The target is a glycerophosphoryl diester phosphodiesterase from Vibrionales, a type of enzyme that hydrolyses glycerophosphodiesters. Its binding site combines a pocket lined by strand residues with surrounding loops rich in charged and aromatic side chains.

Target sequence: MITGHRGAASLAPENTLVSIEQAAKAGAKWIEIDTQLSADGTPMVFHDKTVNRCTNGTGNIADLDLTALKALDAGSWFGSEFAGTTIPTLSEALDKCLELDVTLNLEIKIYDDKAIQPLVEKVAALIEQKQFPTEKLLISSFKKEALSLCQQMMPEVKRGFICEVWNDFSLESLKSLDLYSIHIDHRILDEKTAKAIKASGAVLKIWTLNDPQLAAKYFNLGVDNIITDVPNQF

Starting minibinder, 86 residues: MTEEEKRELLKIAKAMREELLEVAERVESLTEAEYERVKKAAQAVIRAMDGLTTPEFVELKQEIQYLLEQFMELWMVKIDPGYHRG

Computed backbone of the complex, before any changes:
């Protein structure tokens, strides 16, 4: 199974509605996106702490309100055919995923631990407001505290832990979270680690694999899903 | 655009692709000024290919767009120790 990373980041500006559309068009049944709050507490779809890389603006996304963020061009940095692309709200991205009938891996992106509670609260409220089908949703994070709060506030929604480092501490510290999945950097995944994760009963996902010739290797290790910028190549 | 101009643009675009591959390997040694110059050069080459529908141009433009995105993310990894690519 393939997940389009930030939509289809090789085909369209990452974390945009057009990127989600391109991933679905390429045949991805799963889409991954990042969410964090604007200054006024609106869940936005955006990966970086600052708007500098993916827009014509500057500064921390957490310091800009919705009106300021919607005025930014989030497409021209990738190509002029995307000029005028806007940063999505999470509300818009949820609607797009329903329209396309894709399953969403929603990352709770945290640069400041004080943002965990307000972000998870806003996400939970929006999921409930939309009556977003829980079978089409996985919430993921690098932050165990965010997953713990998601478990408390959205106990019926699947949770995934994202990691770049793996050790026995990770398995023990994760048991209380009742995780559906582990999302591990493919560069640190070896046979021993893959066996341990699979033996725990968790679904095993890797990120970010952009070489389709390596797909069979990872599926043979027990990987269930490949998160990729190039869903059109798998 | 004339056919001669298209042939010259193709050479420039192929050179830009090779430069993006090369700088990705040595991003740790780049200054901010060098990063900005490469980024702006790649964006200009992408714009120059706008509206060209020949399959070779379409494919090359998409490839350069992808390599530029990867290069920009590698830069973020360099300058921000807390940056996660996930």
């Amino acid at each position: 199974m393939i997940t389009g990373h930030r939509g289809a980041a090789s085909l369209a500006p990452e974390n945009t509605l057009v990127s989600i559309e391109q991933a679905a068009k390429a045949g991805a049944k799963w889409i991954e996106i990042d969410t964090q709050l604007s200054a006024d507490g609106t869940p936005m779809v955006f990966h970086d702490k600052t708007v500098n890389r993916c827009t014509n603006g500057t500064g921390n996304i957490a310091d800009l309100d919705l009106t300021a963020l919607k005025a930014l061009d989030a497409g021209s940095w990738f190509g002029s055919e995307f000029a005028g692309t806007t940063i999505p709200t999470l509300s818009e991205a949820l609607d797009k995923c329903l329209e396309l009938d894709v399953t969403l891996n929603l990352e709770i992106k945290i640069y400041d631990d004080k943002a965990i509670q307000p972000l998870v609260e806003k996400v939970a409220a929006l999921i409930e407001q939309k009556q977003f089908p829980t079978e089409k949703l996985l919430i993921s994070s690098f932050k165990k505290e965010a997953l713990s709060l998601c478990q408390q506030m959205m106990p019926e929604v699947k949770r995934g832990f994202i990691c770049e480092v793996w050790n026995d501490f990770s398995l023990e510290s994760l048991k209380s979270l009742d995780l559906y999945s582990i999302h591990i950097d493919h560069r640190i995944l070896d046979e021993k680690t893959a066996k341990a994760i699979k033996a725990s009963g968790a679904v095993l996902k890797i990120w970010t694999l952009n070489d389709p010739q390596l797909a069979a290797k990872y599926f043979n290790l027990g990987v269930d899903n490949i998160i990729t910028d190039v869903p059109n190549q798998f | 655009m004339t056919e001669e101009e298209k042939r010259e643009l193709l050479k420039i675009a192929k050179a830009m692709r090779e430069e993006l591959l090369e700088v990705a390997e040595r991003v740790e040694s780049l200054t901010e000024a060098e990063y900005e110059r490469v980024k702006k050069a790649a964006q200009a080459v992408i714009r120059a290919m706008d509206g060209l529908t020949t399959p070779e141009f379409v494919e090359l433009k998409q490839e350069i767009q992808y390599l530029l995105e990867q290069f920009m993310e590698l830069w973020m990894v360099k300058i921000d120790p807390g940056y996660h690519r996930g």

Every structure and outcome described here was computed, and none comes from a binding experiment.

The starting binder laid its third helix along the target's loops, near Arg6, Trp77, Phe78 and Asp229. Its C-terminal loop, Tyr83 to Gly86, reached toward the target's His5, His47 and Phe142 at the pocket. Each round altered the current lead, initially this design.

Round 1 changed Gln65→His in the third helix, and predicted affinity decreased sharply. Glutamine had rested against the target's Phe78, hydrogen bonding to its backbone and to Glu81. The variant had no reliable placement, perhaps because a rigid ring could not reproduce the amide's geometry.

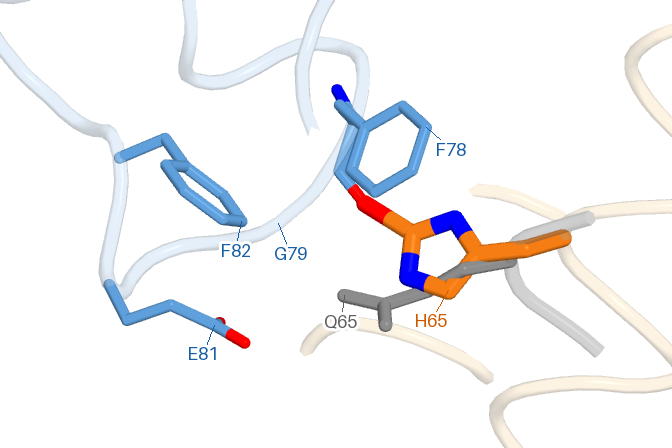
Gln65→His near target Phe78 and Glu81, with the old side chain gray, the new one orange and target residues blue. These views use one predicted model apiece and draw its polar contacts as dashes; the text follows the consensus of the predictions, so the two can differ.

Round 2 tried His84→Leu in the terminal loop and gave a far poorer predicted binder. Histidine had touched the target's Phe142 and hydrogen bonded to Glu164, while its backbone bonded to His47. Leucine has no polar group to offer Glu164, which may be why no dependable complex emerged.

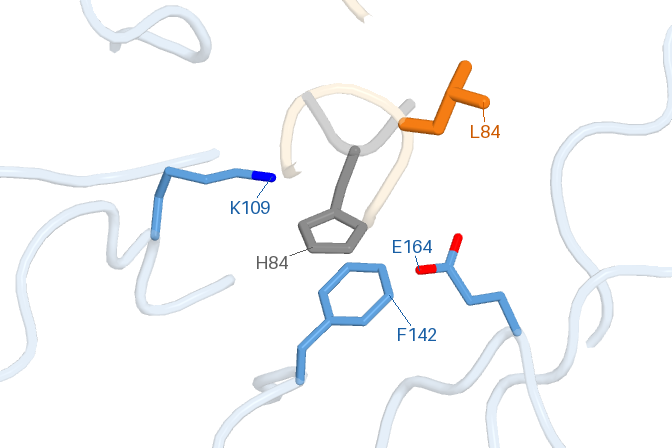
His84→Leu beside target Lys109, Phe142 and Glu164.

In round 3, Gly86→Gln at the binder's tip increased predicted affinity. Glycine had offered only a backbone hydrogen bond to the target's His5. Glutamine's backbone bonded instead to His47 and Lys109, and the residue nestled against Phe142, Ile162 and Trp207, probably filling space that glycine left empty. This became the current lead.

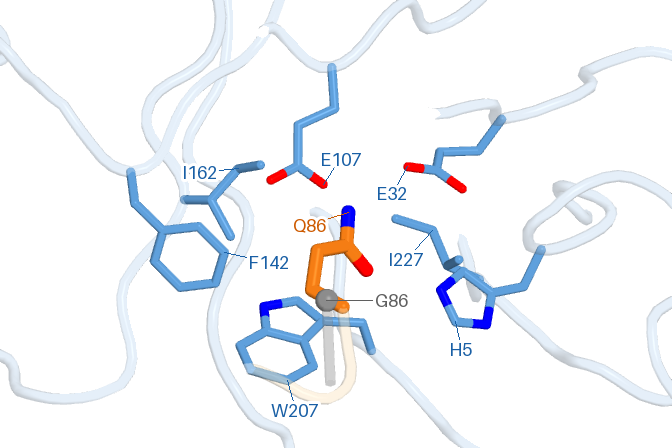
Gly86→Gln among target His5, Phe142, Ile162 and Trp207.

Round 4 combined Gln65→Tyr, Glu69→Ile, Glu73→Tyr and His84→Phe, and predicted affinity decreased greatly. The changes removed the side chains that had bonded to the target's Phe78, Arg53, Arg6 and Glu164, respectively. The variant could not be placed with confidence, and no single change could be blamed.

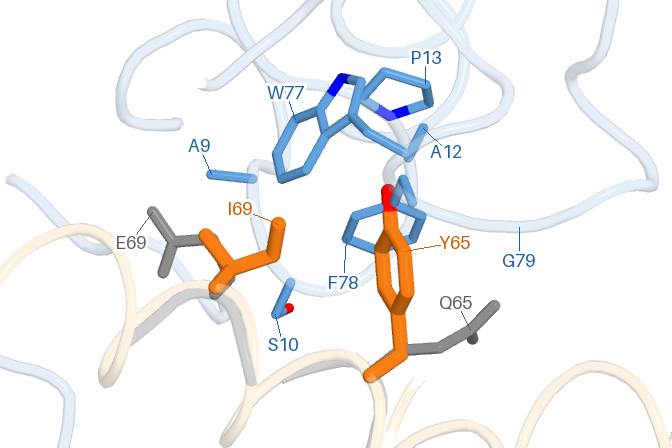
Glu69→Ile and Gln65→Tyr, laid onto the earlier design's pose, near target Ala9, Trp77 and Phe78.

Gln70→Leu, in the third helix, made a much poorer predicted binder in round 5. Glutamine had hydrogen bonded to the target's Asp229, whereas leucine found no lasting partner. Binder Tyr66 also lost touch with target Val230, and binder Met76 with target Arg53, suggesting a wider loosening along the helix.

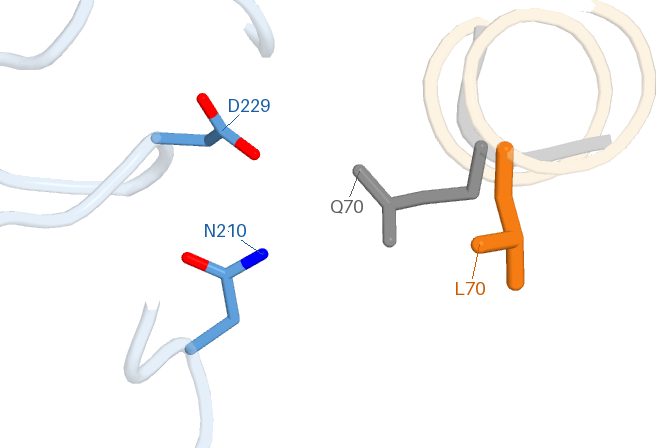
Gln70→Leu near target Asn210 and Asp229.

Round 6 reversed a charge on the same helix with Glu73→Lys, and predicted affinity decreased steeply. Glutamate had formed a salt bridge with the target's Arg6. No trustworthy pose remained, plausibly because lysine would put one positive charge beside another.

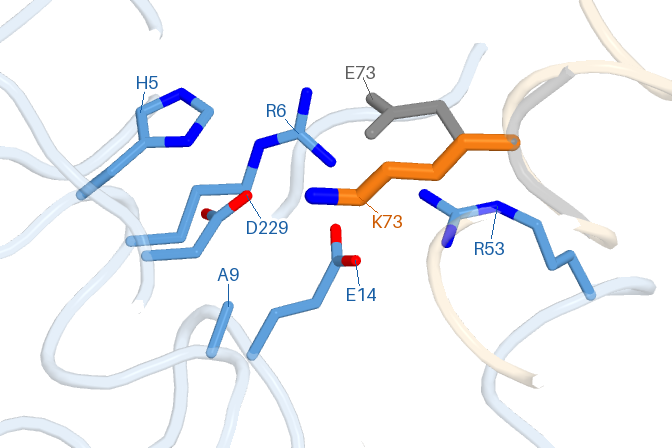
Glu73→Lys, laid onto the earlier design's pose, near target Arg6, Glu14 and Asp229.

Round 7 made Gln43→Ile in the second helix, producing a far poorer predicted binder. Glutamine had hydrogen bonded to the backbone of the target's Trp77, while isoleucine merely grazed that residue. The position seemed to need a polar group with enough reach.

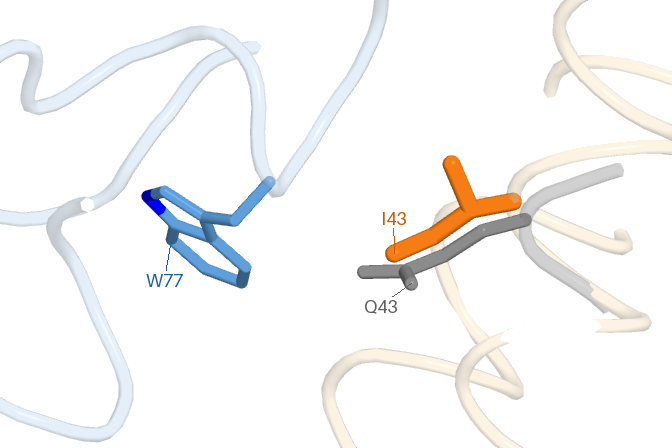
Gln43→Ile beside target Trp77.

With Glu69→Trp in the third helix, round 8 yielded a better predicted binder. Glutamate had touched the target's Trp77 and paired with Arg53, but sat near the negative Glu14 and Asp229. Tryptophan lay against Ala9, Trp77, Phe78 and Asp229 and hydrogen bonded to Glu14. Relief of repulsion, together with these contacts, apparently outweighed losing the salt bridge and the bond from binder Gln70 to Asp229. Trp69 joined Gln86 in the current lead.

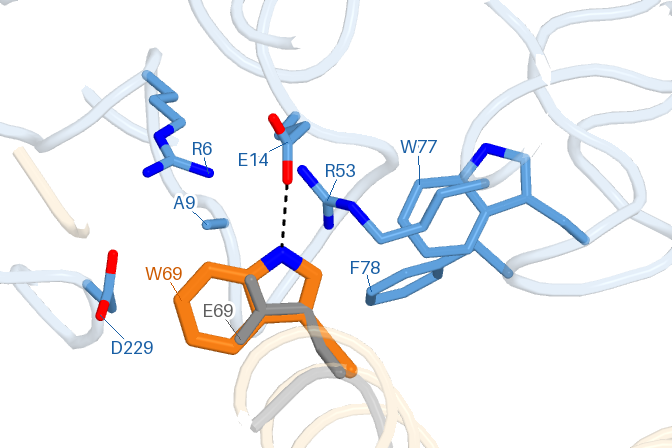
Glu69→Trp among target Ala9, Glu14, Arg53, Trp77 and Asp229.

Round 9 brought together Ile46→Leu, Met72→Glu, Glu73→Trp and Arg85→Ala; predicted affinity decreased sharply. Binder Ile46 had only brushed the target, but Met72 had leaned on target Arg53 and Trp77, and both Glu73 and the backbone of Arg85 had engaged target Arg6. With no reliable pose, the separate effects stayed unresolved.

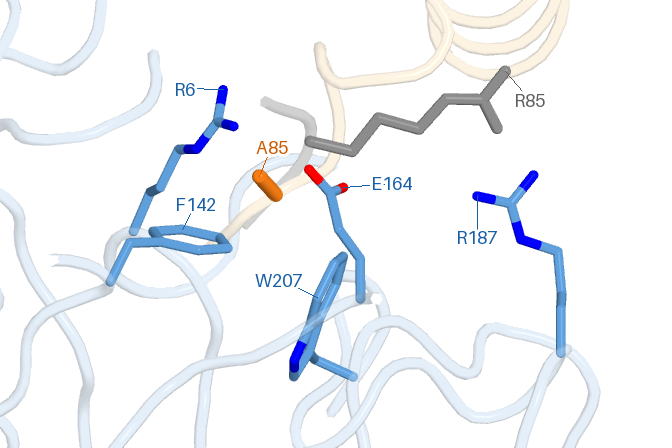
Arg85→Ala near target Arg6, Arg187 and Trp207.

Round 10 tested Gln43→Ala, Tyr66→Phe, Glu73→Ala and Gln86→Asn, giving a much poorer predicted binder. The alanines gave up the hydrogen bond to the target's Trp77 and the salt bridge to Arg6. Binder Phe66 kept its packing but lacked the bond to target Asn210, and Asn86 preserved glutamine's contacts. Rounds 6 and 7 made the alanines the likelier causes, though neither was isolated.

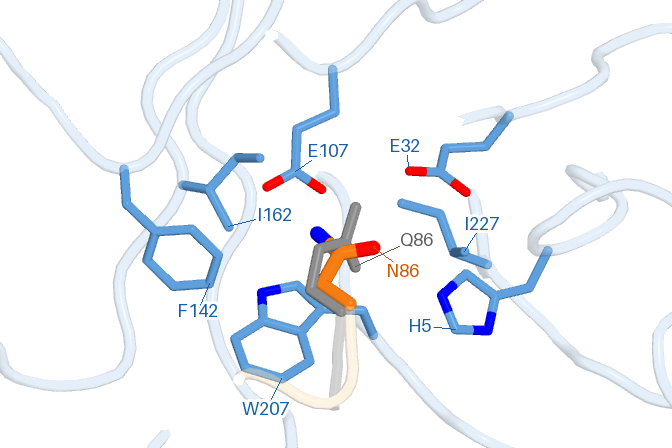
Gln86→Asn among target Phe142, Ile162 and Trp207.

In round 11, Trp69→His left predicted affinity about the same. Histidine retained the target's Ala9, Trp77 and Glu14 as partners but not Phe78 or Asp229. Nearby, binder Gln70 regained its bond to Asp229, while Gln65 lost its bond to Glu81. A smaller ring able to donate a hydrogen bond seemed sufficient, but the current lead kept tryptophan.

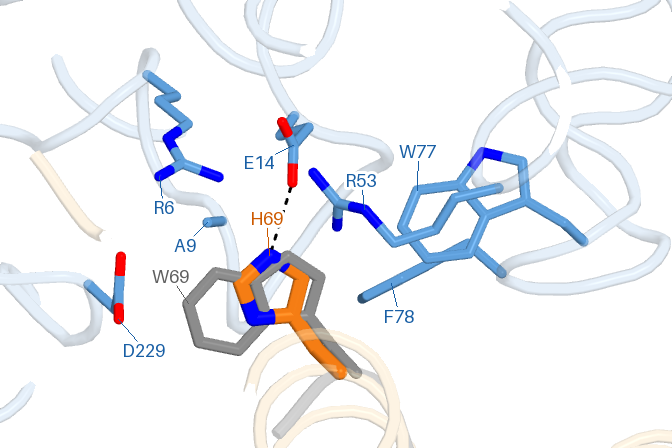
Trp69→His near target Ala9, Glu14 and Trp77.

Round 12 tried Gln65→Arg, and predicted affinity decreased. Arginine preserved the packing and backbone hydrogen bond with the target's Phe78 and turned the Glu81 contact into a salt bridge. These seemingly favorable contacts did not explain the result.

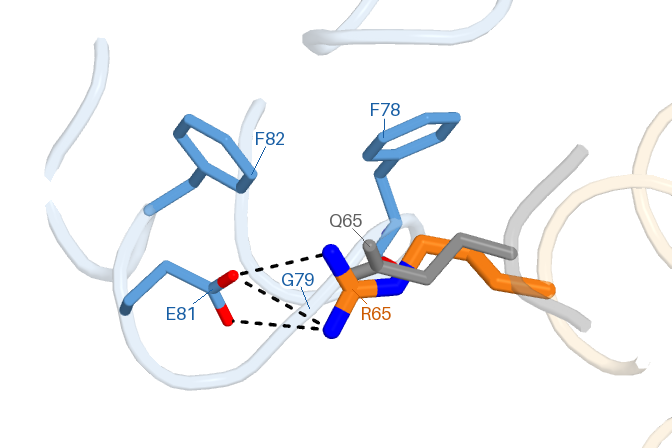
Gln65→Arg beside target Phe78 and Glu81.

His84→Tyr produced a far poorer predicted binder in round 13. Tyrosine left the target's His47, Phe142 and Glu164 for Arg187 and Trp207. The binder shifted, separating its Gln65 from target Phe78 and breaking the bond from its Tyr66 to target Asn210. As with leucine, the replacement apparently could not match histidine's shape and hydrogen bonding.

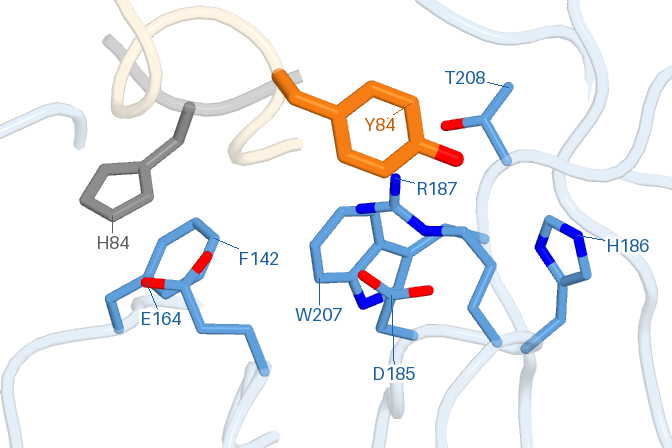
His84→Tyr among target Phe142, Glu164, Arg187 and Trp207.

Round 14 combined Leu9→Val, Glu25→Lys, Tyr66→Phe and Gln86→His, and predicted affinity increased. Positions 9 and 25, in the first helix, had no persistent target contact before or after. Phe66 lost the bond to the target's Asn210 but added Asp229 to its packing against Ser10 and Val230. His86 stayed against the target's Phe142, Ile162 and Trp207, gained contact with Glu32 and a hydrogen bond to Glu107, and bonded through its backbone to His5, Arg6 and His47. A polar ring plausibly suited this partly acidic, partly hydrophobic pocket, although the gain could not be assigned to one change. All four entered the current lead.

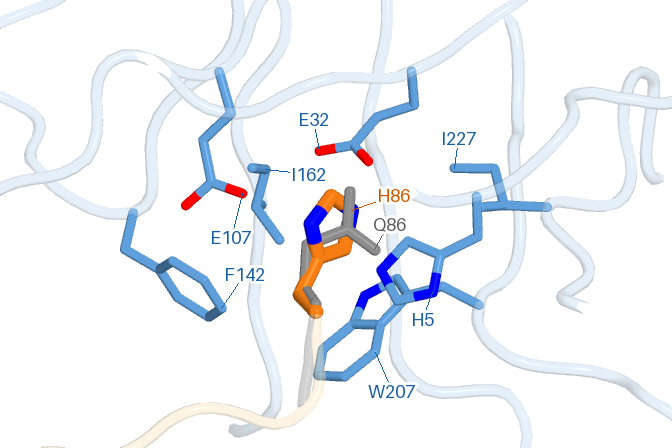
Gln86→His among target Glu32, Glu107, Phe142 and Trp207.

Round 15 introduced Phe66→Glu in the third helix, with a large decrease in predicted affinity. Glutamate still touched the target's Ser10 but no longer Asp229 or Val230. A negative charge was probably ill suited to a patch made partly of an acid and a hydrophobic side chain.

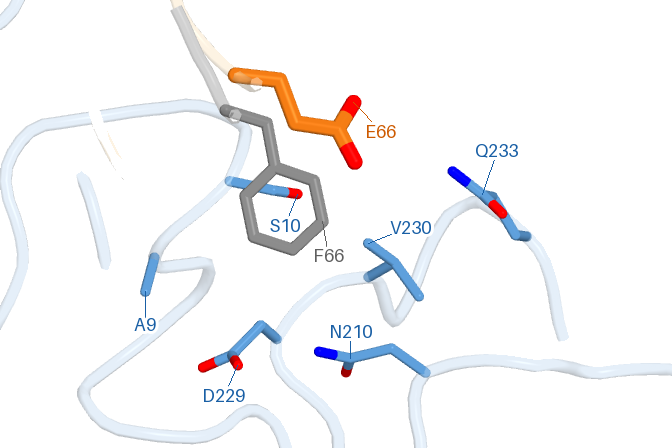
Phe66→Glu near target Ser10, Asp229 and Val230.

In round 16, Gln65→Gly gave a much poorer predicted binder. Glycine hardly reached the target's Phe78 and made none of glutamine's hydrogen bonds, and binder Gln43 lost its bond to target Trp77. Glycine may also have weakened the helix. Taken with histidine and arginine, it suggested a need for glutamine's particular length and polarity.

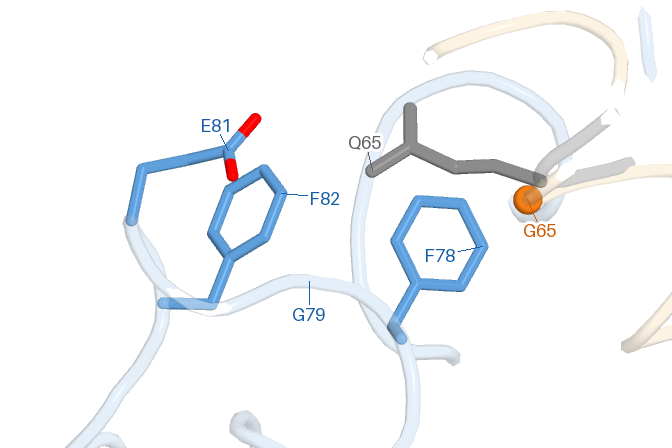
Gln65→Gly beside target Phe78, Gly79 and Glu81.

Round 17 made Lys61→Arg in the third helix, and predicted affinity was essentially unchanged. Both side chains formed a salt bridge with the target's Glu81, so either positive group appeared to serve. The current lead retained lysine.

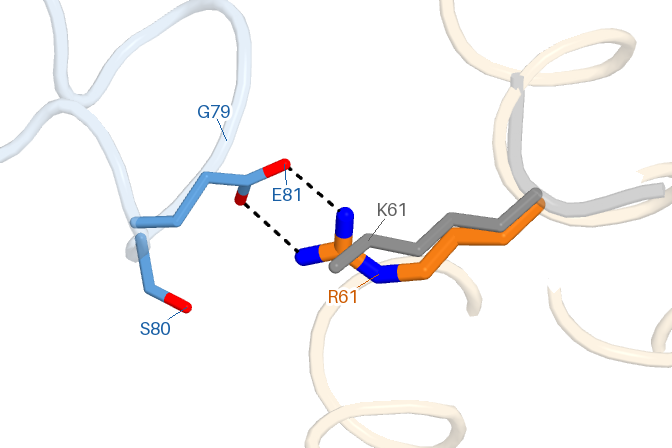
Lys61→Arg near target Ser80 and Glu81.

Round 18 joined Lys61→Gln, Gln62→Phe, His84→Tyr and Arg85→Ala, making a far poorer predicted binder. Binder Gln62 had only skimmed the target's Ser10 and Leu11, but Lys61, His84 and Arg85 had engaged target Glu81, Glu164 and Arg6, respectively. No dependable placement was found. Tyr84 had been damaging alone and might have sufficed here.

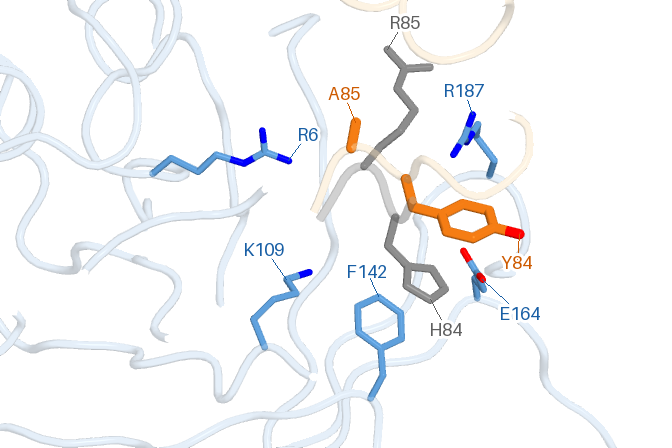
His84→Tyr and Arg85→Ala near target Arg6, Phe142, Glu164 and Arg187.

The best design was the one from round 14, a far better predicted binder than the start, with a confidently modelled interface. It carried Leu9→Val, Glu25→Lys, Tyr66→Phe, Glu69→Trp and Gly86→His.

Final sequence: MTEEEKREVLKIAKAMREELLEVAKRVESLTEAEYERVKKAAQAVIRAMDGLTTPEFVELKQEIQFLLWQFMELWMVKIDPGYHRH

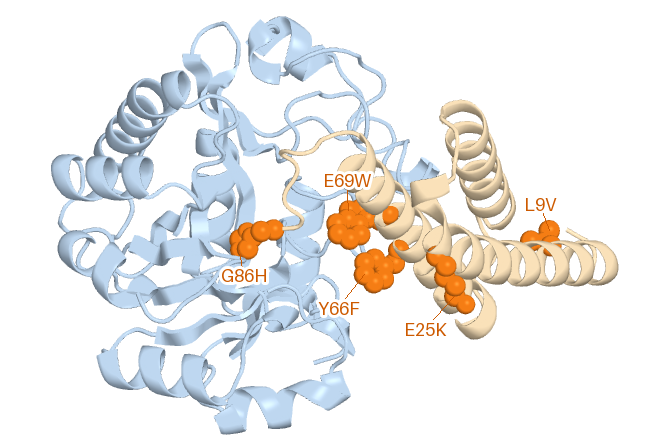
The whole final complex, with the target pale blue, the binder pale orange and side chains that differ from the start as orange spheres.

Against this target, the predictions favor a binder that combines precise polar contacts with well placed rings. On the helices, they favor glutamines at 43 and 65 for the target's Trp77 and Phe78 backbone, glutamate at 73 for Arg6, and lysine or arginine at 61 for Glu81. Binder position 66 suits an aromatic ring against target Val230, and position 69 suits tryptophan or histidine between target Glu14 and Trp77. In the terminal loop, they favor histidine at 84 and a polar, pocket-filling residue such as histidine or glutamine at 86. They disfavor acids at 66 or 69 near the target's Asp229, a positive charge at 73, aliphatic replacements for the glutamines at 43 and 70, and every substitute tried for Gln65 or His84.